Fitting an antibody to the helices of a CsbD-like protein

An antibody approaching this site must cover oily side chains while accommodating the charged ones beside them. The target, a CsbD-like domain-containing protein from Methanocella arvoryzae, begins with a hydrophobic helix, continues through an acidic loop, and then forms helices rich in lysine, arginine and glutamate.

Target sequence: MFTIIWSTVLYISFILGDGENMGGIEKEVKGTAKEAMGKTREEVGKAAGRPGLEARGKAEKEAGKAVKEMGKVEEKVKRELK

The binder is an antibody Fv, with VH and VL each numbered sequentially.

Starting design: VH: QVQLVQSGAEVKKPGSSVKVSCKASGGNISFQVISWVRQAPGQGLEWMGWIFPFVEEQNYAQKFQGRVIITADESSNTAYMELNSLKSEDTAVYYCAKISVGADPKNPTALAAYFDIWGQGTMVTVSS VL: DIVLTQTPLSLPVSLGDQASISCRSSQSLLDSNGNSNLHWYLQKPGQSPKLLIYKASNRASGVPDRFSGSGSGTDFTLKISRVEAEDLGVYFCSQLLRPPQLTFGAGTKLELK

Modelled complex:
């Protein structure tokens, strides 16, 4: 159960590195990472028959999607106002 | 070249709490997986928990569940470990350490994690 | 939970000796790609631990080639071909592959006879 969550943490940490390449898309990247964590927790909860963990994972996944979409919108608005 | 600098030594009474700080420099703590490890005098290393601020994830060793709180403040670039309900057995040096993740050049799909940068340690003494 | 067992706990040596330290894991540390996720640290007196070897056999940056790691799965060895004064201290093995616990061996103190 926690091995898959840990693997997701390691993967996100690896692709982020020191964060030098994010520039102005940090919120979009954060939303994507949080979505991935939520999806992993949802799948673990489903596979383990733990509806509380599954529901938390689903809620976290949807929150991550919302953060990602807000980041995309913010960047688009910034470009159009310039 | 992340460096981790911890707060100073503390003397505490049983039943109280301690909050140790771990300030990062040369890198943004948000992108780091920070772990807390302690070492009682003359003893080995004992893992307490980790935090990954970027995704707001933390995890605690079962022994410390309910007594430890690990947090990070991204604006001050500082991680914290708070240990509650202190006992004399909690007398130890407390370390923060950065976990590094790397791919093996021979097997680039494999990831390995290890502690690469350690803070200098914070002595916490619990005595009546 | 994964238990790492180090032997010996104390290793008296003379300078120039070869030293050999063992770490045994209660569970395999092989990942799906065949890598053994066992790491070695040296803690010199009064200092924080420092990484020596990662993934069983890879030397960290700046580590002299007199240090070598070997082993796979459950049984691991750290060797020092010729002990120098700067090598004295406590050696720890660790694993970070199998949460919820990140675990350490109890340590091996390398000390002068």
């Amino acid at each position: 159960m926690f091995t898959i969550i840990w693997s997701t943490v390691l993967y996100i940490s690896f692709i982020l590195g020191d964060g030098e390449n994010m520039g102005g898309i940090e919120k979009e990247v954060k939303g994507t990472a949080k979505e991935a964590m939520g999806k992993t927790r949802e799948e673990v909860g489903k596979a383990a028959g733990r509806p509380g963990l599954e529901a938390r994972g689903k809620a976290e996944k949807e929150a991550g999607k919302a953060v990602k979409e807000m980041g995309k919108v913010e960047e688009k608005v910034k470009r159009e106002l310039k | 070249q992340v460096q981790l600098v911890q707060s100073g030594a503390e003397v505490k009474k049983p039943g109280s709490s301690v909050k140790v700080s771990c300030k990062a420099s040369g890198g943004n703590i948000s992108f780091q997986v920070i772990s807390w490890v302690r070492q009682a005098p003359g003893q080995g290393l004992e893992w307490m928990g980790w935090i990954f601020p970027f995704v707001e994830e933390q995890n605690y060793a079962q022994k410390f569940q309910g007594r430890v709180i690990i947090t990070a403040d991204e604006s001050s670039n500082t991680a914290y470990m708070e240990l509650n309900s202190l006992k004399s057995e909690d007398t130890a040096v407390y370390y923060c350490a950065k976990i590094s993740v790397g791919a093996d050049p021979k097997n680039p799909t494999a990831l390995a994690a290890y502690f690469d940068i350690w803070g200098q340690g914070t002595m916490v003494t619990v005595s009546s | 939970d994964i238990v790492l067992t180090q032997t010996p706990l104390s290793l008296p040596v003379s300078l120039g000796d070869q030293a050999s330290i063992s770490c045994r894991s209660s569970q395999s540390l092989l990942d799906s790609n065949g890598n053994s996720n066992l790491h070695w640290y040296l803690q010199k007196p009064g200092q924080s631990p420092k990484l020596l070897i990662y993934k069983a056999s890879n030397r960290a940056s700046g580590v002299p080639d007199r240090f070598s790691g070997s082993g796979s799965g459950t049984d691991f060895t750290l060797k020092i071909s010729r002990v120098e004064a700067e090598d004295l201290g406590v050696y720890f093995c660790s694993q970070l592959l199998r949460p919820p616990q990140l675990t350490f061996g109890a340590g091996t103190k390398l000390e002068l006879k």

Every structure and binding outcome here is a computational prediction, not a measurement. Each new design is built on the best so far, called the working design, and compared with it.

Problem: VH F54, in CDR-H2, rests against the target's L16, M22, V29, K30 and A33. What's the predicted verdict on F54Y?

Solution: Unfavourable, with much weaker predicted binding and no reliable pose. Tyrosine adds only a hydroxyl, which may lack room or a hydrogen-bond partner in this mostly nonpolar patch. F54 stays.

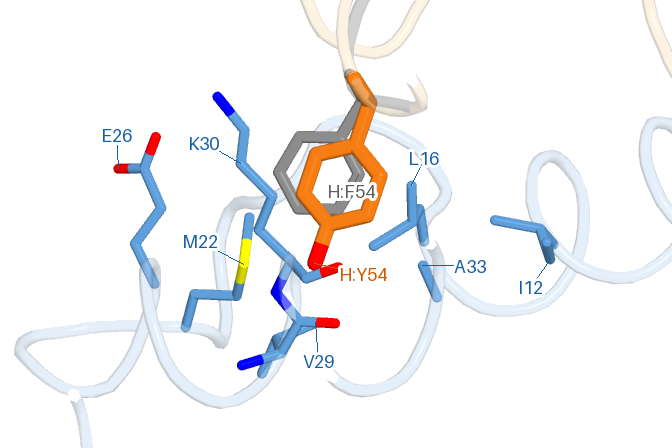
VH F54Y overlaid on the earlier pose near target L16, M22 and K30, with the old side chain gray, the new one orange and target residues blue. Each close-up shows one of several predicted models, with close polar atoms joined by dashes; the discussion ignores those that don't recur across predictions.

Problem: VH W50 contacts target W6 and V9, VH F52 covers V9, I12, S13 and L16, and VH A113 meets L10. VL L102 grazes W6. Compare VH W50F/F52E/A113I plus VL L102K with the working design: which is predicted to bind more tightly?

Solution: The working design, by far. The variant finds no convincing placement. Putting charges against the oily helix is a plausible cause, but no single replacement can be blamed.

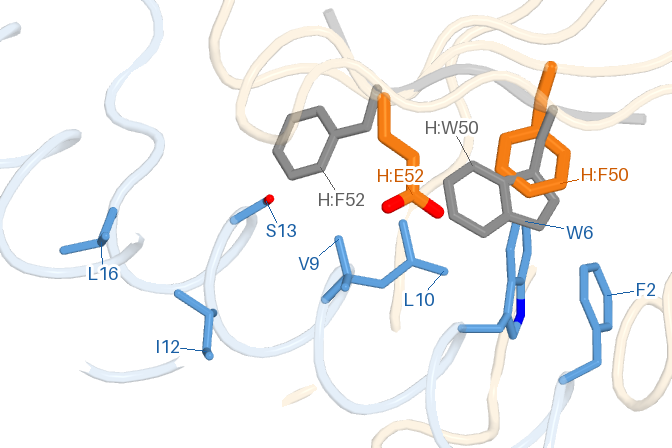
VH F52E and W50F near target W6, V9, I12 and L16.

Problem: VH F52 lies along the target's first helix, from V9 to L16. Does predicted binding get worse or better with F52W alone?

Solution: Much worse, most likely, and the pose becomes uncertain. Tryptophan is still aromatic, so its larger size or different shape may be the obstacle.

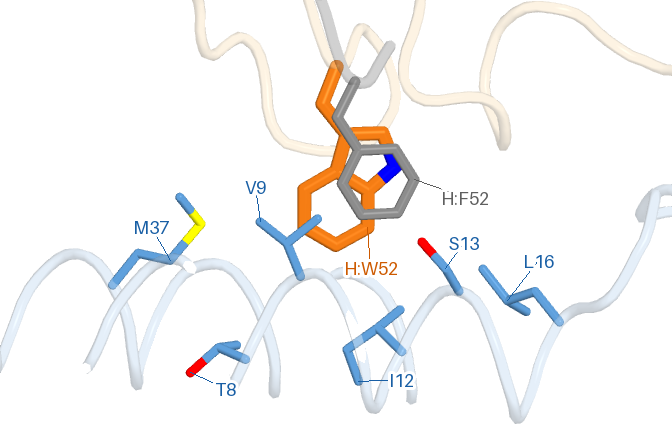
VH F52W near target V9, I12, S13 and L16.

Problem: The patch around VH F54 includes the target's positively charged K30. Does F54E enhance predicted binding?

Solution: No, it sharply reduces predicted binding, leaving no trustworthy pose. Glutamate can pair with lysine, but that possibility apparently cannot repay the cost of placing a charge among L16, V29 and A33.

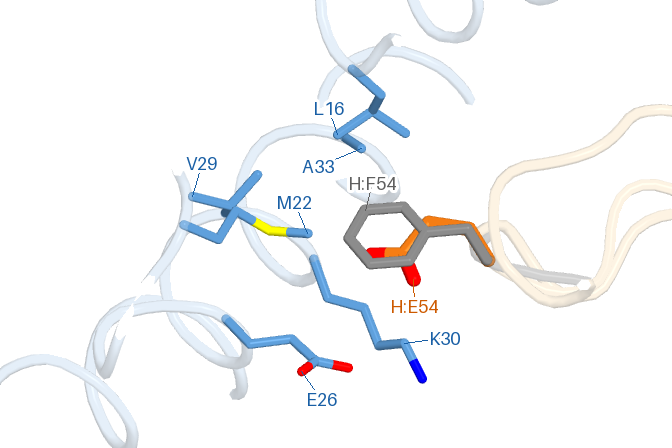
VH F54E overlaid on the earlier pose near target L16, V29 and K30.

Problem: VH F54D puts a shorter acid where the ring meets target L16, M22 and K30. Does it lose or gain predicted affinity?

Solution: It loses a great deal of predicted affinity, and its placement is unresolved. With both acids failing, the trouble probably lies in charge and lost hydrophobic contact more than in reach.

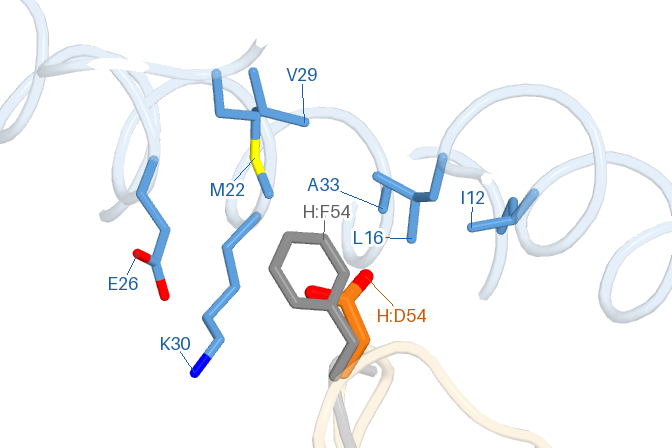
VH F54D overlaid on the earlier pose near target L16, M22 and K30.

Problem: VH F52 and F54 flank target L16, VH V101 in CDR-H3 touches L10 and F14, and VL L97 brushes T3 and W6. What is VH F52P/F54S/V101I plus VL L97R likely to do to binding?

Solution: Likely diminish it greatly, with no dependable pose. Losing both rings removes much of CDR-H2's nonpolar surface, and proline may distort the loop, although the effects cannot be separated.

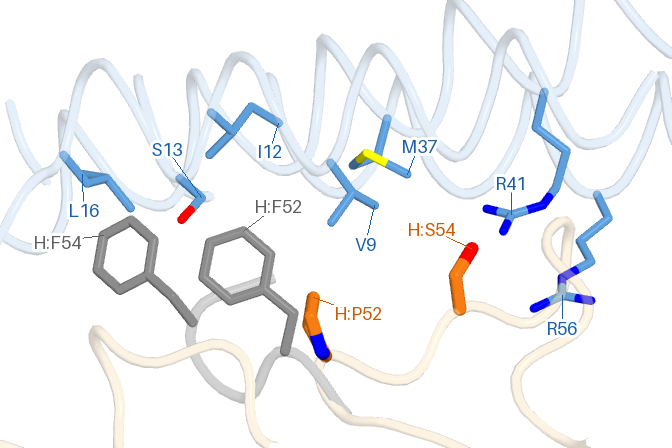
VH F54S and F52P overlaid on the earlier pose near target V9, I12 and L16.

Problem: VH F31, in CDR-H1, leans on the target's loop at D18, G19 and M22. What's the predicted verdict on F31I?

Solution: Neutral. Predicted binding is about unchanged. Isoleucine keeps D18 and trades G19 and M22 for L16, suggesting that a ring is not essential here. The working design retains F31.

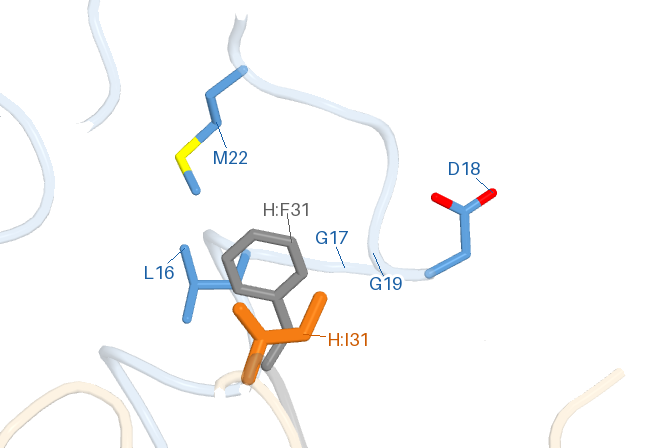
VH F31I near target L16, D18, G19 and M22.

Problem: VH F31 meets the target's loop, and VH W50 its W6 and V9. VH V55 contacts I12, A33, K34 and M37, while VH E57 touches M37 and forms a salt bridge with R41, close to the like-charged E60. Which is predicted to bind more tightly, VH F31T/W50H/V55E/E57Y or the working design?

Solution: The working design, by a wide margin. No clear pose emerges for the variant. It makes hydrophobic positions polar and removes the acid facing R41, any of which could contribute.

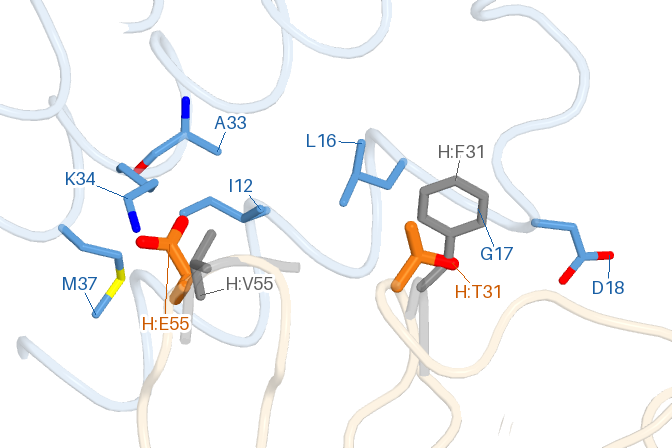
VH V55E and F31T overlaid on the earlier pose near target D18, K34 and M37.

Problem: VH F31Y adds a hydroxyl to the ring lying against target D18, G19 and M22. Does predicted binding get worse or better?

Solution: Much worse, most likely, and the complex cannot be placed with confidence. The hydroxyl may be poorly accommodated in this design's arrangement, but there are no contacts to confirm that.

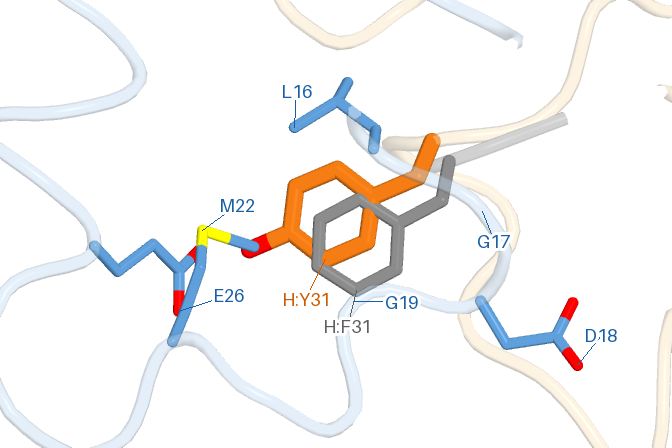
VH F31Y overlaid on the earlier pose near target D18, M22 and E26.

Problem: VH I99, at the start of CDR-H3, contacts target W6. Does I99P enhance predicted binding?

Solution: No, predicted binding falls steeply, and no reliable pose remains. Proline restricts the backbone and lacks an amide hydrogen, so it may disturb the whole loop that faces L10 and F14.

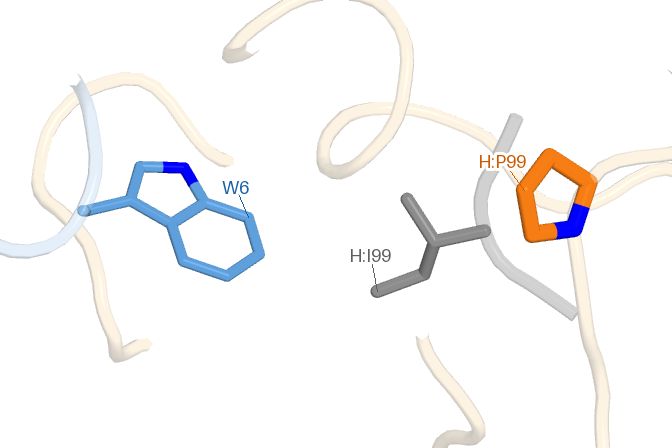
VH I99P overlaid on the earlier pose near target W6.

Problem: VH L111, further along CDR-H3, sits against target Y11 and F14. Does L111M lose or gain predicted affinity?

Solution: Neither gain nor loss is predicted. Methionine keeps those neighbours and also reaches L10, so either nonpolar side chain seems adequate. L111 stays.

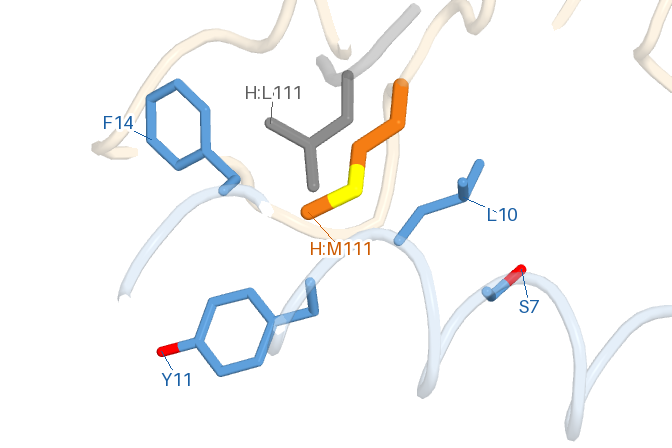
VH L111M near target L10, Y11 and F14.

Problem: VH F54W enlarges the ring nestled among target L16, M22, V29, K30 and A33. What is it likely to do to binding?

Solution: Likely diminish it severely, leaving the pose uncertain. Together with the tyrosine result, this suggests little room for anything larger than phenylalanine.

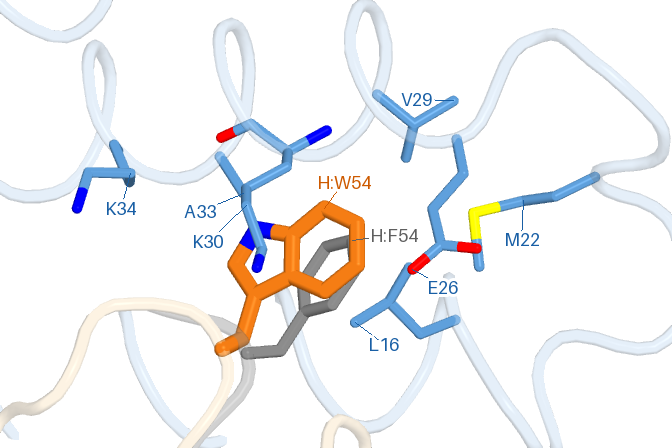
VH F54W overlaid on the earlier pose near target L16, V29 and A33.

Problem: VL L96, in CDR-L3, makes a backbone hydrogen bond to target W6. What's the predicted verdict on L96I?

Solution: Neutral, with essentially the same predicted binding. Isoleucine only skims W6 and the hydrogen bond no longer appears, so that bond may contribute little. L96 is kept.

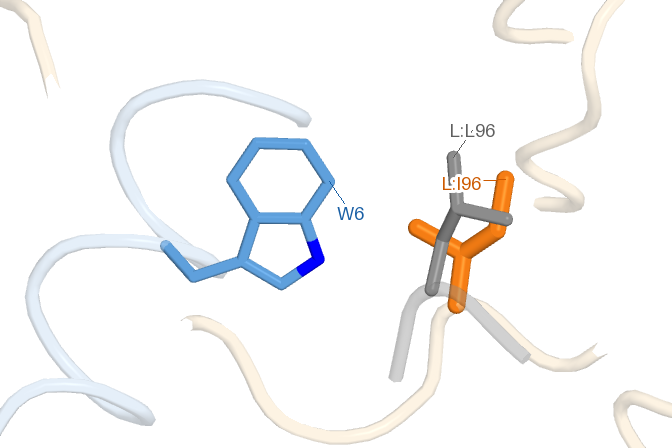
VL L96I near target W6.

Problem: VH F54L puts a branched aliphatic side chain where the ring contacts target L16, M22, V29, K30 and A33. Which is predicted to bind more tightly, the variant or the working design?

Solution: The F54L variant, which becomes the working design. Leucine keeps L16, K30 and A33, and the surrounding interface shifts. VH F31 leaves D18 and gains E26 and K30, and VH V55 forms a backbone hydrogen bond to R41. VH V33 loses W6, and VH F52 loses S13. A smaller side chain that remains nonpolar may let the loops settle more comfortably.

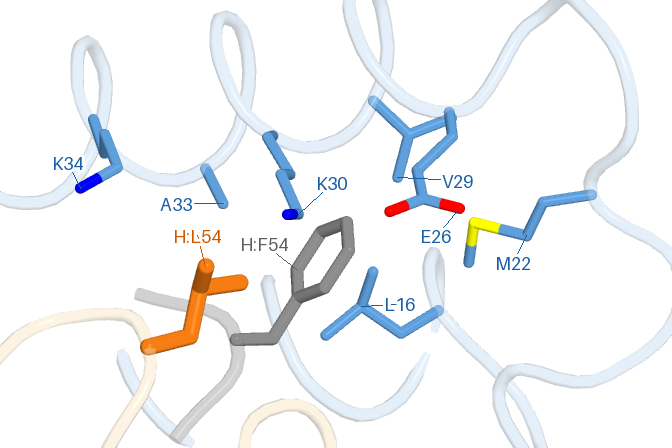
VH F54L near target L16, K30 and A33.

Problem: VH F31 now touches target L16, G19, M22, E26 and K30. VL N58, in CDR-L2, has no steady contact, VL L97 grazes W6, and VL P99 rests on W6. Does predicted binding get worse or better with VH F31Y plus VL N58D/L97I/P99G?

Solution: Better, most likely, and all these replacements join F54L in the working design. VH Y31 keeps the old neighbours except G19 and hydrogen-bonds to E26. In VL, D58 still has no steady contact, I97 lightly touches W6 and L10, and G99 skims T3 and W6, while neighbouring P100 gains contact with F2 and W6.

F31Y fared badly on its own in the starting design. The shift that came with F54L may have brought E26 within reach of the hydroxyl, but the VL replacements could equally explain the gain.

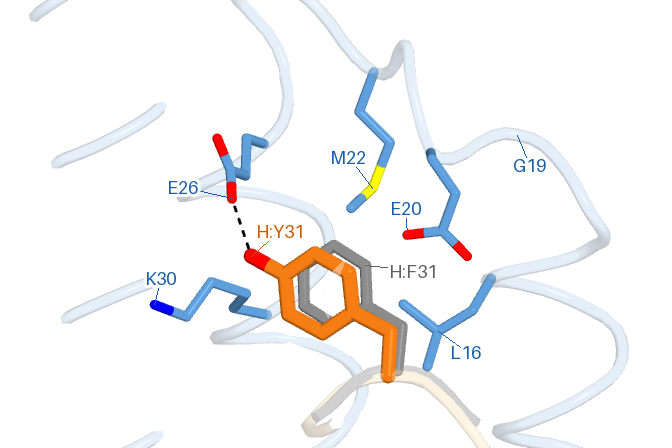
VH F31Y near target L16, M22, E26 and K30.

Problem: VH W50 contacts target W6 and V9, and VH L54 contacts L16 and K30. VL G99 brushes T3 and W6, and VL P100 lies on F2 and W6. Does VH W50F/L54D plus VL G99Y/P100S enhance predicted binding?

Solution: No, it greatly reduces predicted binding and yields no convincing pose. Aspartate at VH 54 is a suspect, having failed alone earlier, though the replacements around W6 may also matter.

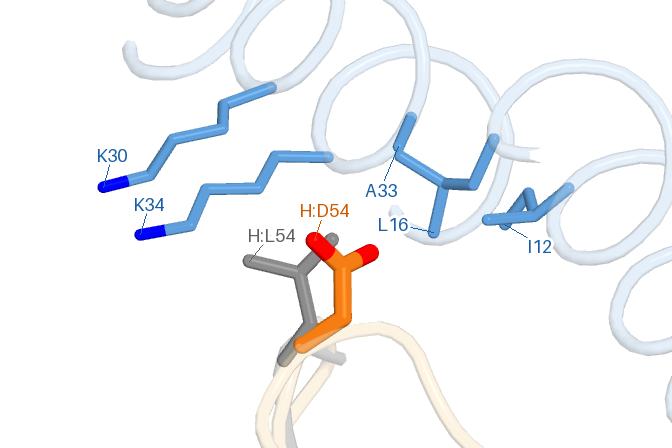
VH L54D overlaid on the earlier pose near target L16, K30 and A33.

Problem: VH L54F restores the original ring where leucine meets target L16 and K30. Does it lose or gain predicted affinity?

Solution: It loses predicted affinity, so L54 stays. The ring touches I12, L16, E26, V29 and K30. VH E56 gains a salt bridge with K34, VH E57 gains M37, and VH L111 gains Y11. However, VH Y31 loses M22 and K30, and VH V55 loses its hydrogen bond to R41. The extra bulk seems to shift its neighbours into a poorer arrangement, despite the new contacts.

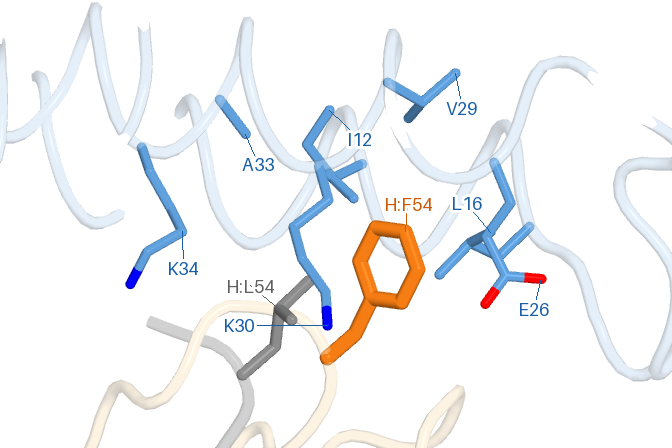
VH L54F near target I12, L16, V29 and K30.

Problem: VH W50 covers target W6 and V9. What is W50E likely to do to binding?

Solution: Likely diminish it drastically, with no dependable pose. A carboxylate offers little of tryptophan's broad nonpolar face and is probably costly to bury against this helix.

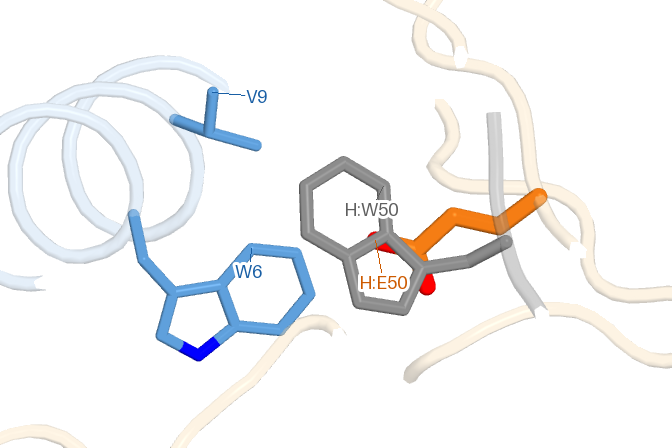
VH W50E near target W6 and V9.

The best design overall carries VH F31Y/F54L and VL N58D/L97I/P99G. It is predicted to bind far better than the start, although its modelled interface is only moderately certain.

Final design: VH: QVQLVQSGAEVKKPGSSVKVSCKASGGNISYQVISWVRQAPGQGLEWMGWIFPLVEEQNYAQKFQGRVIITADESSNTAYMELNSLKSEDTAVYYCAKISVGADPKNPTALAAYFDIWGQGTMVTVSS VL: DIVLTQTPLSLPVSLGDQASISCRSSQSLLDSNGNSNLHWYLQKPGQSPKLLIYKASDRASGVPDRFSGSGSGTDFTLKISRVEAEDLGVYFCSQLIRGPQLTFGAGTKLELK

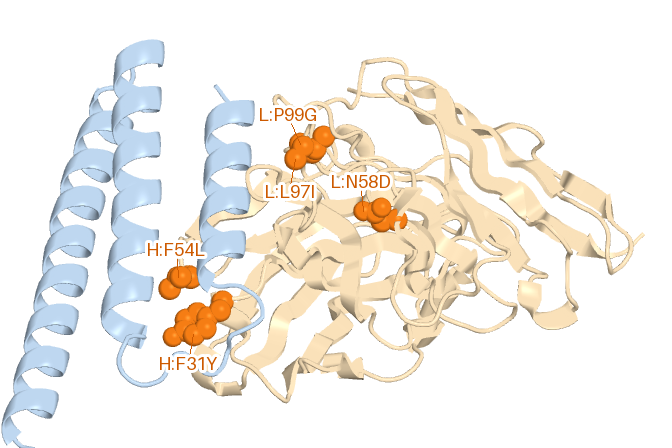
The final complex, with the target pale blue, the binder pale orange and side chains that differ from the start as orange spheres.

The predictions favour a binder that covers the target's first helix with well-fitted nonpolar side chains. VH W50 and F52 span W6, V9, I12 and L16, while VH V101, A103, L111 and A113 cover L10 and F14 between them. VL P100 and L102 close around W6. At VH 54, facing L16 and K30, leucine is preferred to phenylalanine, a result isolated in both directions. VH 111 accepts leucine or methionine, and VL 96 leucine or isoleucine.

Polar groups are favoured where they have partners. In the final model, VH E57 forms a salt bridge with R41, VH V55 and E56 make backbone hydrogen bonds to that same arginine, and VH K98 pairs with D18. VH Y31 hydrogen-bonds to E26, but tyrosine succeeds there only alongside L54 and the VL replacements.

The predictions argue against acids at VH 50 or 54, tyrosine or tryptophan at VH 54, tryptophan at VH 52, and proline at VH 99. In the hydrophobic centre of this site, they favour a close fit over added bulk or charge.